Q: How can a nanobody grip a site where greasy and aromatic side chains mingle with charged groups and backbone that need polar partners? The target is a DUF4440 domain-containing protein from Sphingopyxis.

Target sequence: MQVIEAIAACDEALRTAMLAGDAEALEQLLADDMIFVDQQGVRRSRDDDIAAHRSGLLDLSSLDFRGDRLVRPYGDLASVVVTTDVAGSYGGTAFFGTFSYLRLWKQQGDRWQIILAQCTACPSSEL

Starting nanobody: EVQLVESGGGLVQAGGSLRLSCAASGFTIGLYTTTWYRQAPGKEREWVAAISNTGETKYADSVKGRFTISRDNSKNTVYLQMNSLKPEDTAVYYCNVVVFLGLLKPEIYWGQGTQVTVSS

Predicted structure:
Amino acid sequence: MQVIEAIAACDEALRTAMLAGDAEALEQLLADDMIFVDQQGVRRSRDDDIAAHRSGLLDLSSLDFRGDRLVRPYGDLASVVVTTDVAGSYGGTAFFGTFSYLRLWKQQGDRWQIILAQCTACPSSEL
Amino acid sequence: EVQLVESGGGLVQAGGSLRLSCAASGFTIGLYTTTWYRQAPGKEREWVAAISNTGETKYADSVKGRFTISRDNSKNTVYLQMNSLKPEDTAVYYCNVVVFLGLLKPEIYWGQGTQVTVSS
């Protein structure tokens, strides 16, 4: 119970940092060597995501969950799965959609960081 | 290489119809938001319609009820059906895709544009 609540709080801090464009908070939540696998199967690094937030070009207006986070602890690891309705703009170009996220959190001393994440698109009309 | 190619523009009389196509290569268009923009001479680029990865659609007030955005994933193509065309719809129409992944810098792709001219 305490670990599940701690991970949910960390994952909420991630959501808040993304909405605020808070690059310093993101640096604390994302491991230096984290791997992100995108919707096309391409492996990406965290530095690109932090740079996008620092640029001032990315403006996320909403990150709304469809249902609750599914949190599962595994010792010093925990997984989070959540479907999210996303809206925002990048360089003035609007976007919106629904995405399923898997994030793997790892305990790093007295804090948790994401070491691995994947995003997939939700199928149309069958959500 | 990622590419978006618009087609289907042309000259049409007021009250007529056109169907624009935005064909994608190098990526799967249905994973992302596709947006139609238009730009008339001497005016700012105007947002027209969008379709999300889940198929949710949104329209500018000026085109609601006349324009329909749709997607055919088997052809990797998004369409804009334009009915009841008016001279004020005259513009170059651009297809746009925002590749947003949640933890990565978005990528933005634009087509070359296709001219729509509506005569009175």

A: It has to cover the greasy surface without stranding the polar groups. All structures and binding effects here are computed, not measured. Numbering runs sequentially along each chain, without an antibody scheme.

Q: Can the S52G+E107G variant out-bind the starting design?

A: No, it is predicted to tie. In binder CDR2, Ser52 rests against target Phe96, which glycine only grazes. In CDR3, removing Glu107 costs a salt bridge to target Arg44. Neither side chain seems essential, though new contacts elsewhere may compensate. The start remains the running best.

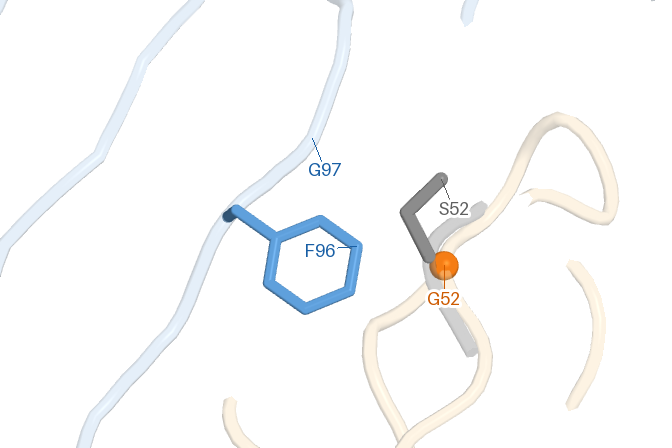
S52G beside target Phe96 and Gly97, with the old side chain gray, the new one orange and target residues blue. In every panel, a dashed line is a polar contact in that particular model; the text counts only contacts that most of the models share.

Q: How does L31M+L101Y look for binding?

A: Unremarkable, with predicted binding unchanged, so neither swap is kept. Methionine at CDR1 position 31 meets target Gln39 just as leucine does. In CDR3, Leu101 touches target Phe36 and Asp38, while tyrosine gives up Phe36 and hydrogen-bonds to Arg44, perhaps an even trade.

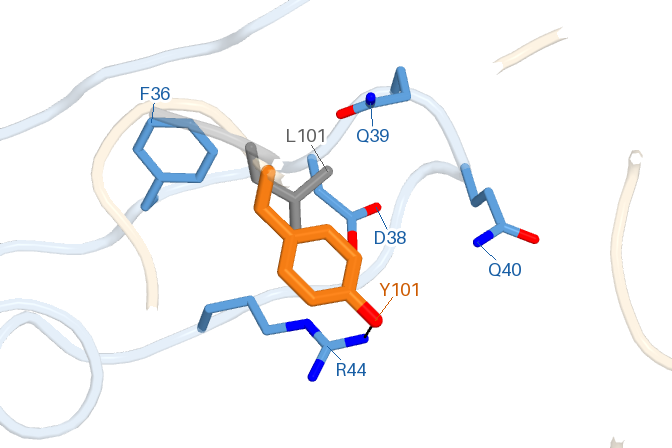
L101Y near target Phe36, Asp38 and Arg44.

Q: Categorise Y32K+N53A: affinity-enhancing, affinity-reducing or affinity-neutral.

A: Strongly affinity-reducing in the prediction, and the pair is dropped. Binder Tyr32 in CDR1 lies against target Gln39 and hydrogen-bonds to Gln40. Binder Asn53 in CDR2 bonds to the backbone of target Thr98 and touches Phe99. Losing both polar anchors may be the cause, but the variant has no reliable modelled placement to inspect.

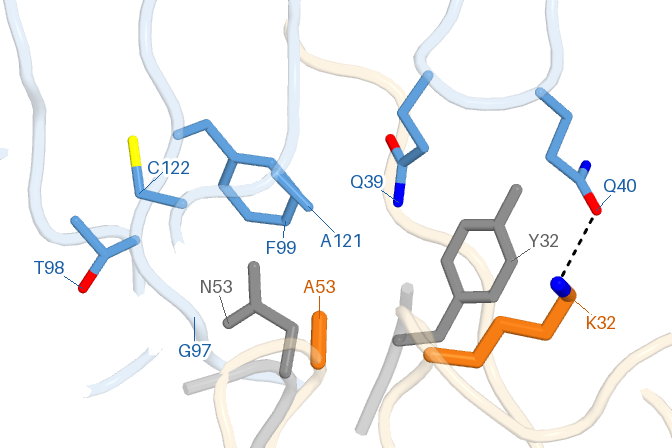
Y32K+N53A near target Gln39, Gln40, Thr98 and Phe99.

Q: Does T54R+K105M show enhanced affinity over the running best?

A: No, predicted affinity is diminished, and the start stays. Binder Thr54 in CDR2 touches target Thr98 and Leu127, and Lys105 in CDR3 touches target Ala52 and Tyr90. The pair adds one positive charge and removes another, but the resulting pose is too uncertain to blame either swap.

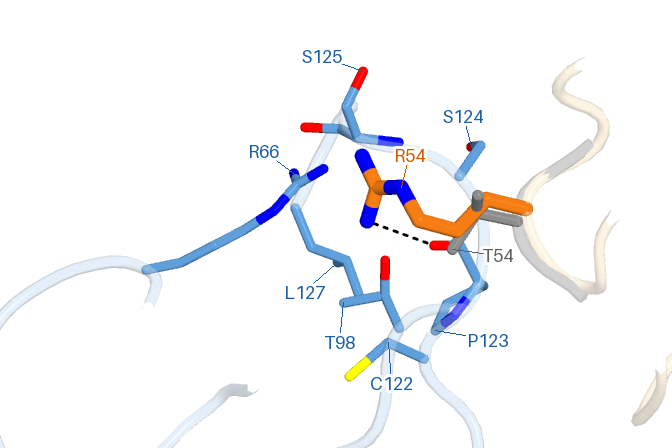
T54R near target Thr98, Cys122 and Leu127.

Q: Is binding preserved, improved or reduced following G102M?

A: Preserved, by the prediction, so the swap is set aside. Binder Gly102 in CDR3 has little contact, whereas methionine reaches target Met18, Leu63 and Tyr101. There is apparently room for a greasy side chain, without a clear benefit.

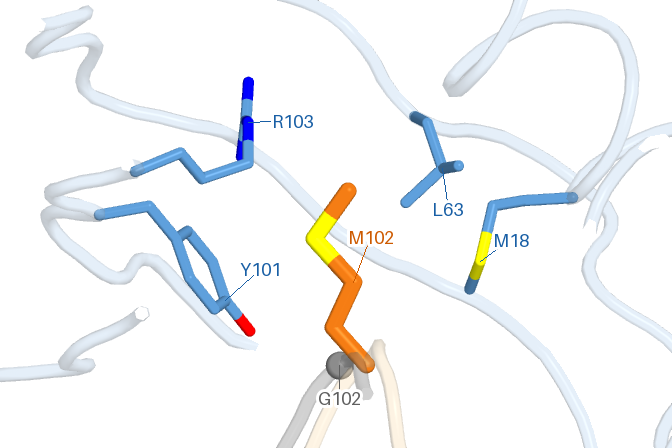
G102M among target Met18, Leu63 and Tyr101.

Q: What does T33S+L103F do to affinity?

A: It raises predicted affinity greatly and becomes the running best. In CDR1, Ser33 keeps threonine's hydrogen bond to the backbone of target Phe96 but lets go of Phe95. In CDR3, Leu103 touches only target Met18 and Phe36, while phenylalanine also reaches Leu14, Leu30, Met34 and Ala117. Filling this hydrophobic pocket is a plausible cause, though the swaps are not separated.

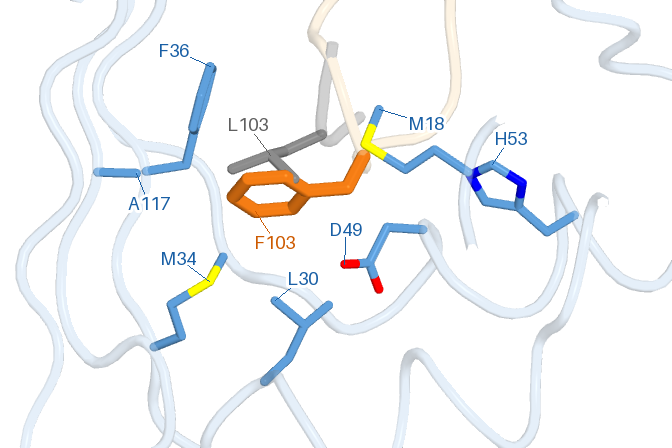
L103F among target Met18, Leu30, Met34, Phe36 and Ala117.

Q: Can G102M+P106S out-bind the running best?

A: Yes, it is predicted to, and both CDR3 swaps carry forward. Met102 settles against target Tyr101, which glycine merely brushes, and Ser106 keeps proline's contact with target Tyr90. Replacing proline may let the loop relax. G102M alone ties in the earlier background, but that does not establish serine as the cause here.

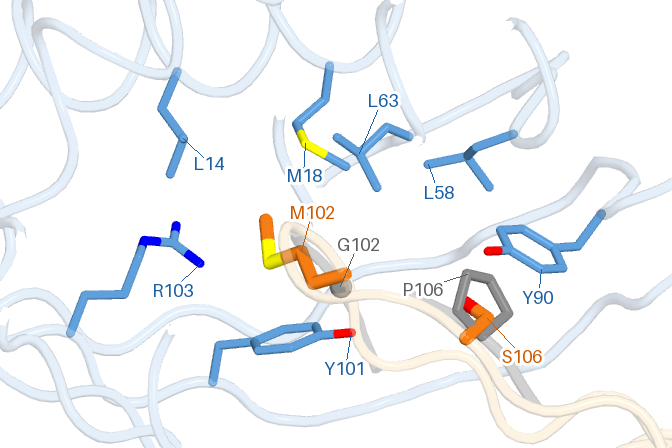
G102M+P106S near target Met18, Tyr90 and Tyr101.

Q: How does K105H+E107D look for binding?

A: Poor: predicted binding deteriorates, and neither CDR3 swap stays. Binder Lys105 now only skims target Asp49 and Tyr90, whereas histidine touches Asp48 and hydrogen-bonds to Tyr90. The shorter Asp107 retains the salt bridge to target Arg44. These contacts do not explain the decline.

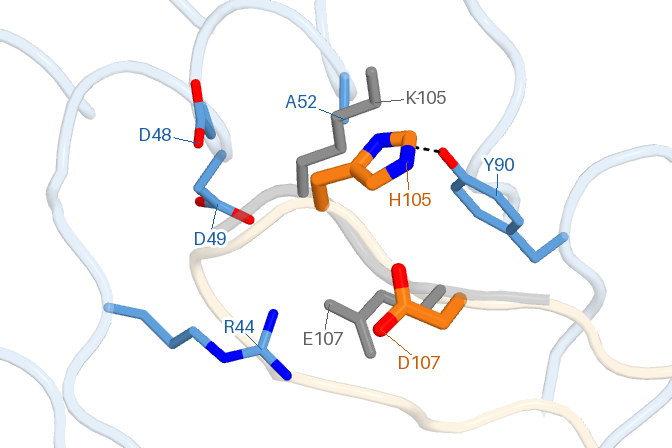
K105H+E107D near target Arg44, Asp48 and Tyr90.

Q: Which category fits K105L?

A: Affinity-reducing, as computed, so lysine stays. Leucine makes more contact, lying against target Arg44, Asp49 and Ala52 with a backbone hydrogen bond to Asp49. A positive charge may simply suit the neighbourhood of target Asp48 and Asp49 better, which would also fit the methionine and histidine variants.

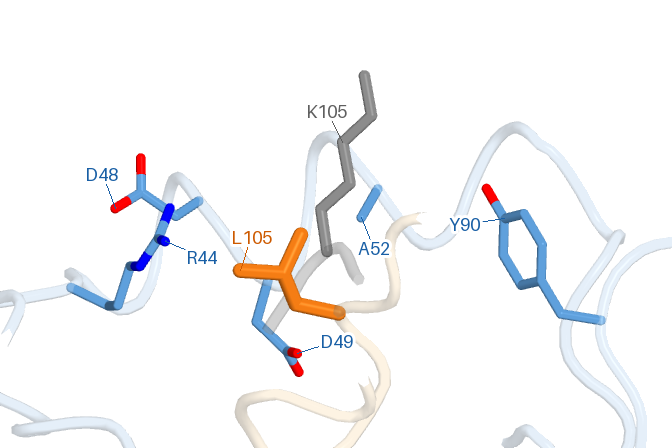
K105L near target Arg44, Asp48, Asp49 and Ala52.

Q: Does F27L+F103L show enhanced affinity?

A: No, predicted affinity is diminished, and the pair is discarded. Binder position 27 in CDR1 hardly meets target Gln40 with either side chain. Leucine at 103 keeps target Leu14, Met34 and Phe36 but loses Leu30. A less completely filled pocket seems the likelier cause, though position 27 could affect loop shape.

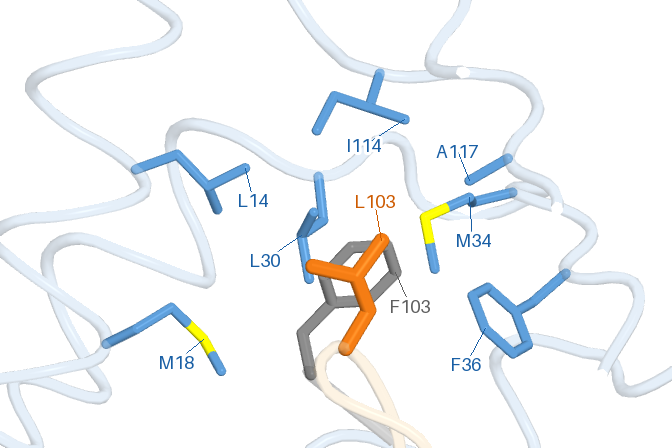
F103L among target Leu14, Leu30, Met34 and Phe36.

Q: Is binding preserved, improved or reduced following S106A?

A: Reduced, in the prediction, so serine stays. Alanine still touches target Tyr90 and adds a backbone hydrogen bond to it. Elsewhere, binder Thr28 and Thr35 lose hydrogen bonds to target Gln40 and Ala94. The serine hydroxyl may help set the loop's shape, but the local contacts offer no explanation.

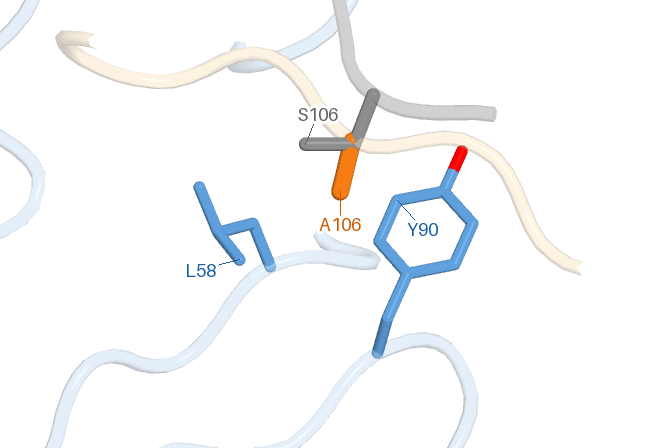
S106A near target Leu58 and Tyr90.

Q: What does Y32I+F103L do to affinity?

A: It reduces predicted affinity sharply and is not kept. Binder Ile32 still touches target Gln39 but loses tyrosine's contact and hydrogen bond with Gln40. Leu103 again misses target Leu30. The fall exceeds that of the other F103L pair, suggesting that Tyr32 matters too.

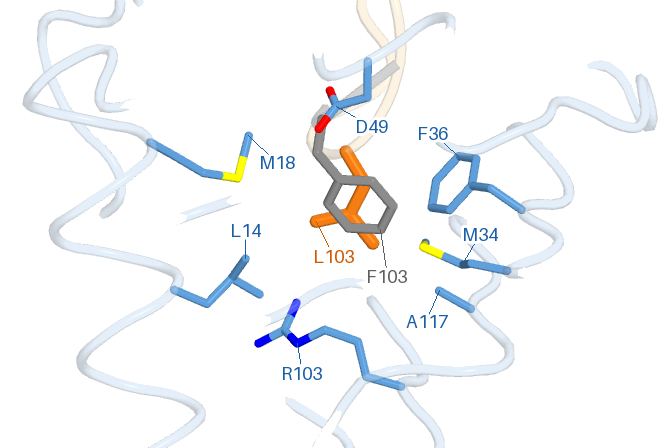
F103L near target Leu14, Met34, Phe36 and Asp49.

Q: Can F103W out-bind the running best?

A: Yes, by the prediction, and it takes over as the running best. Tryptophan keeps phenylalanine's contacts with target Leu14, Leu30, Met34 and Phe36, and adds target Arg103, Ile114 and Ala117. This lone swap earns the credit, probably because the larger ring fills the pocket more fully.

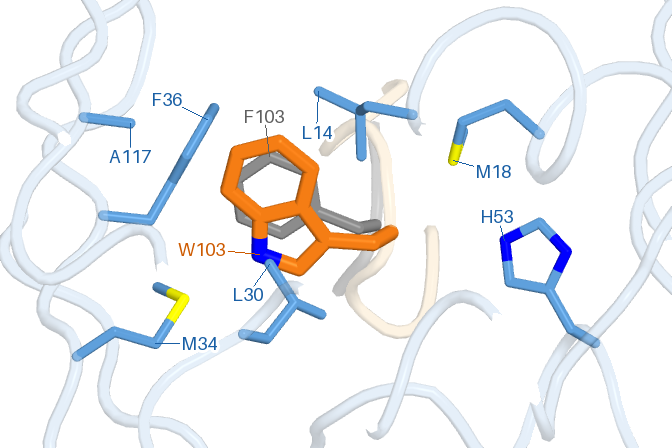
F103W among target Leu14, Leu30, Met34, Phe36 and Ala117.

Q: How does Y32L+L104V look for binding?

A: Very poor: predicted binding deteriorates steeply, and the running best stands. Binder Leu32, like isoleucine, keeps target Gln39 and loses Gln40. In CDR3, the shorter Val104 stays by target Arg44 and Asp49 and gains Asp48, but loses leucine's contact with Phe36. Either loss could contribute.

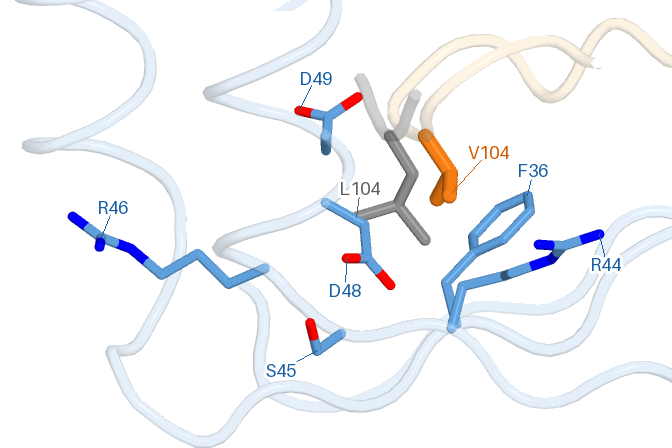
L104V near target Phe36, Arg44, Asp48 and Asp49.

Q: Where does W103L+S106T fall among the categories?

A: Strongly affinity-reducing, as modelled, and it is dropped. Leucine gives up all of tryptophan's pocket contacts, managing only target Met18 and a backbone hydrogen bond to His53. Binder Thr106 touches target Tyr90 as serine does. The emptied pocket is the likelier cause, though threonine's effect is not isolated.

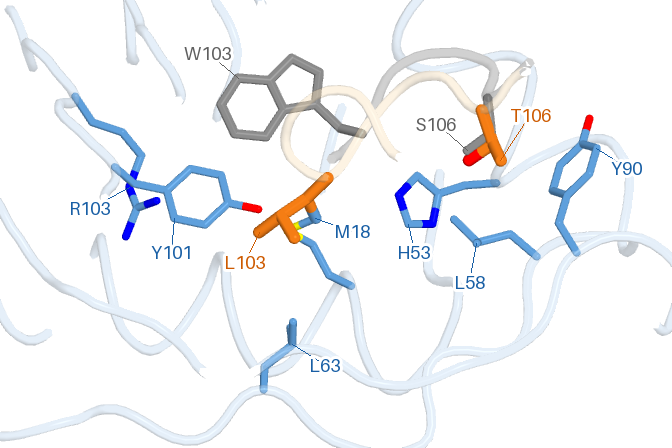
W103L+S106T near target Met18, His53 and Tyr90.

Q: Which design is best overall?

A: The one carrying T33S+G102M+L103W+P106S. It is predicted to bind far better than the start, with a confidently modelled interface.

Final nanobody: EVQLVESGGGLVQAGGSLRLSCAASGFTIGLYSTTWYRQAPGKEREWVAAISNTGETKYADSVKGRFTISRDNSKNTVYLQMNSLKPEDTAVYYCNVVVFLMWLKSEIYWGQGTQVTVSS

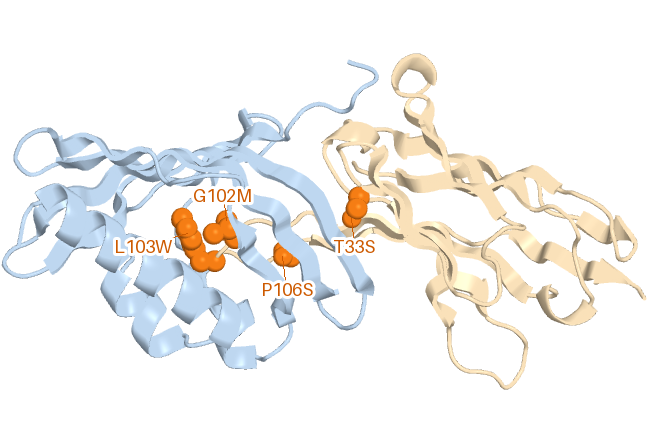
The whole final complex, with the target pale blue, the binder pale orange and side chains that differ from the start as orange spheres.

Q: What does this target want from a binder?

A: The predictions favor a large aromatic at binder position 103, ideally tryptophan, in the pocket lined by target Leu14, Leu30, Met34 and Phe36. Hydrophobic binder residues Phe100, Leu101, Met102 and Leu104 extend that contact.

Around this core they favor polar anchors: binder Tyr32 bonding to target Gln40, and binder Ser33 and Asn53 bonding to the target backbone at Phe96 and Thr98. Every variant lacking Tyr32 fares far worse, although each carries a second swap. Lysine is preferred at binder position 105 and serine at 106, while the Glu107 salt bridge appears dispensable.

They weigh against shrinking position 103, replacing Tyr32 with a non-aromatic side chain, and trading away the charge of Lys105 for extra contact.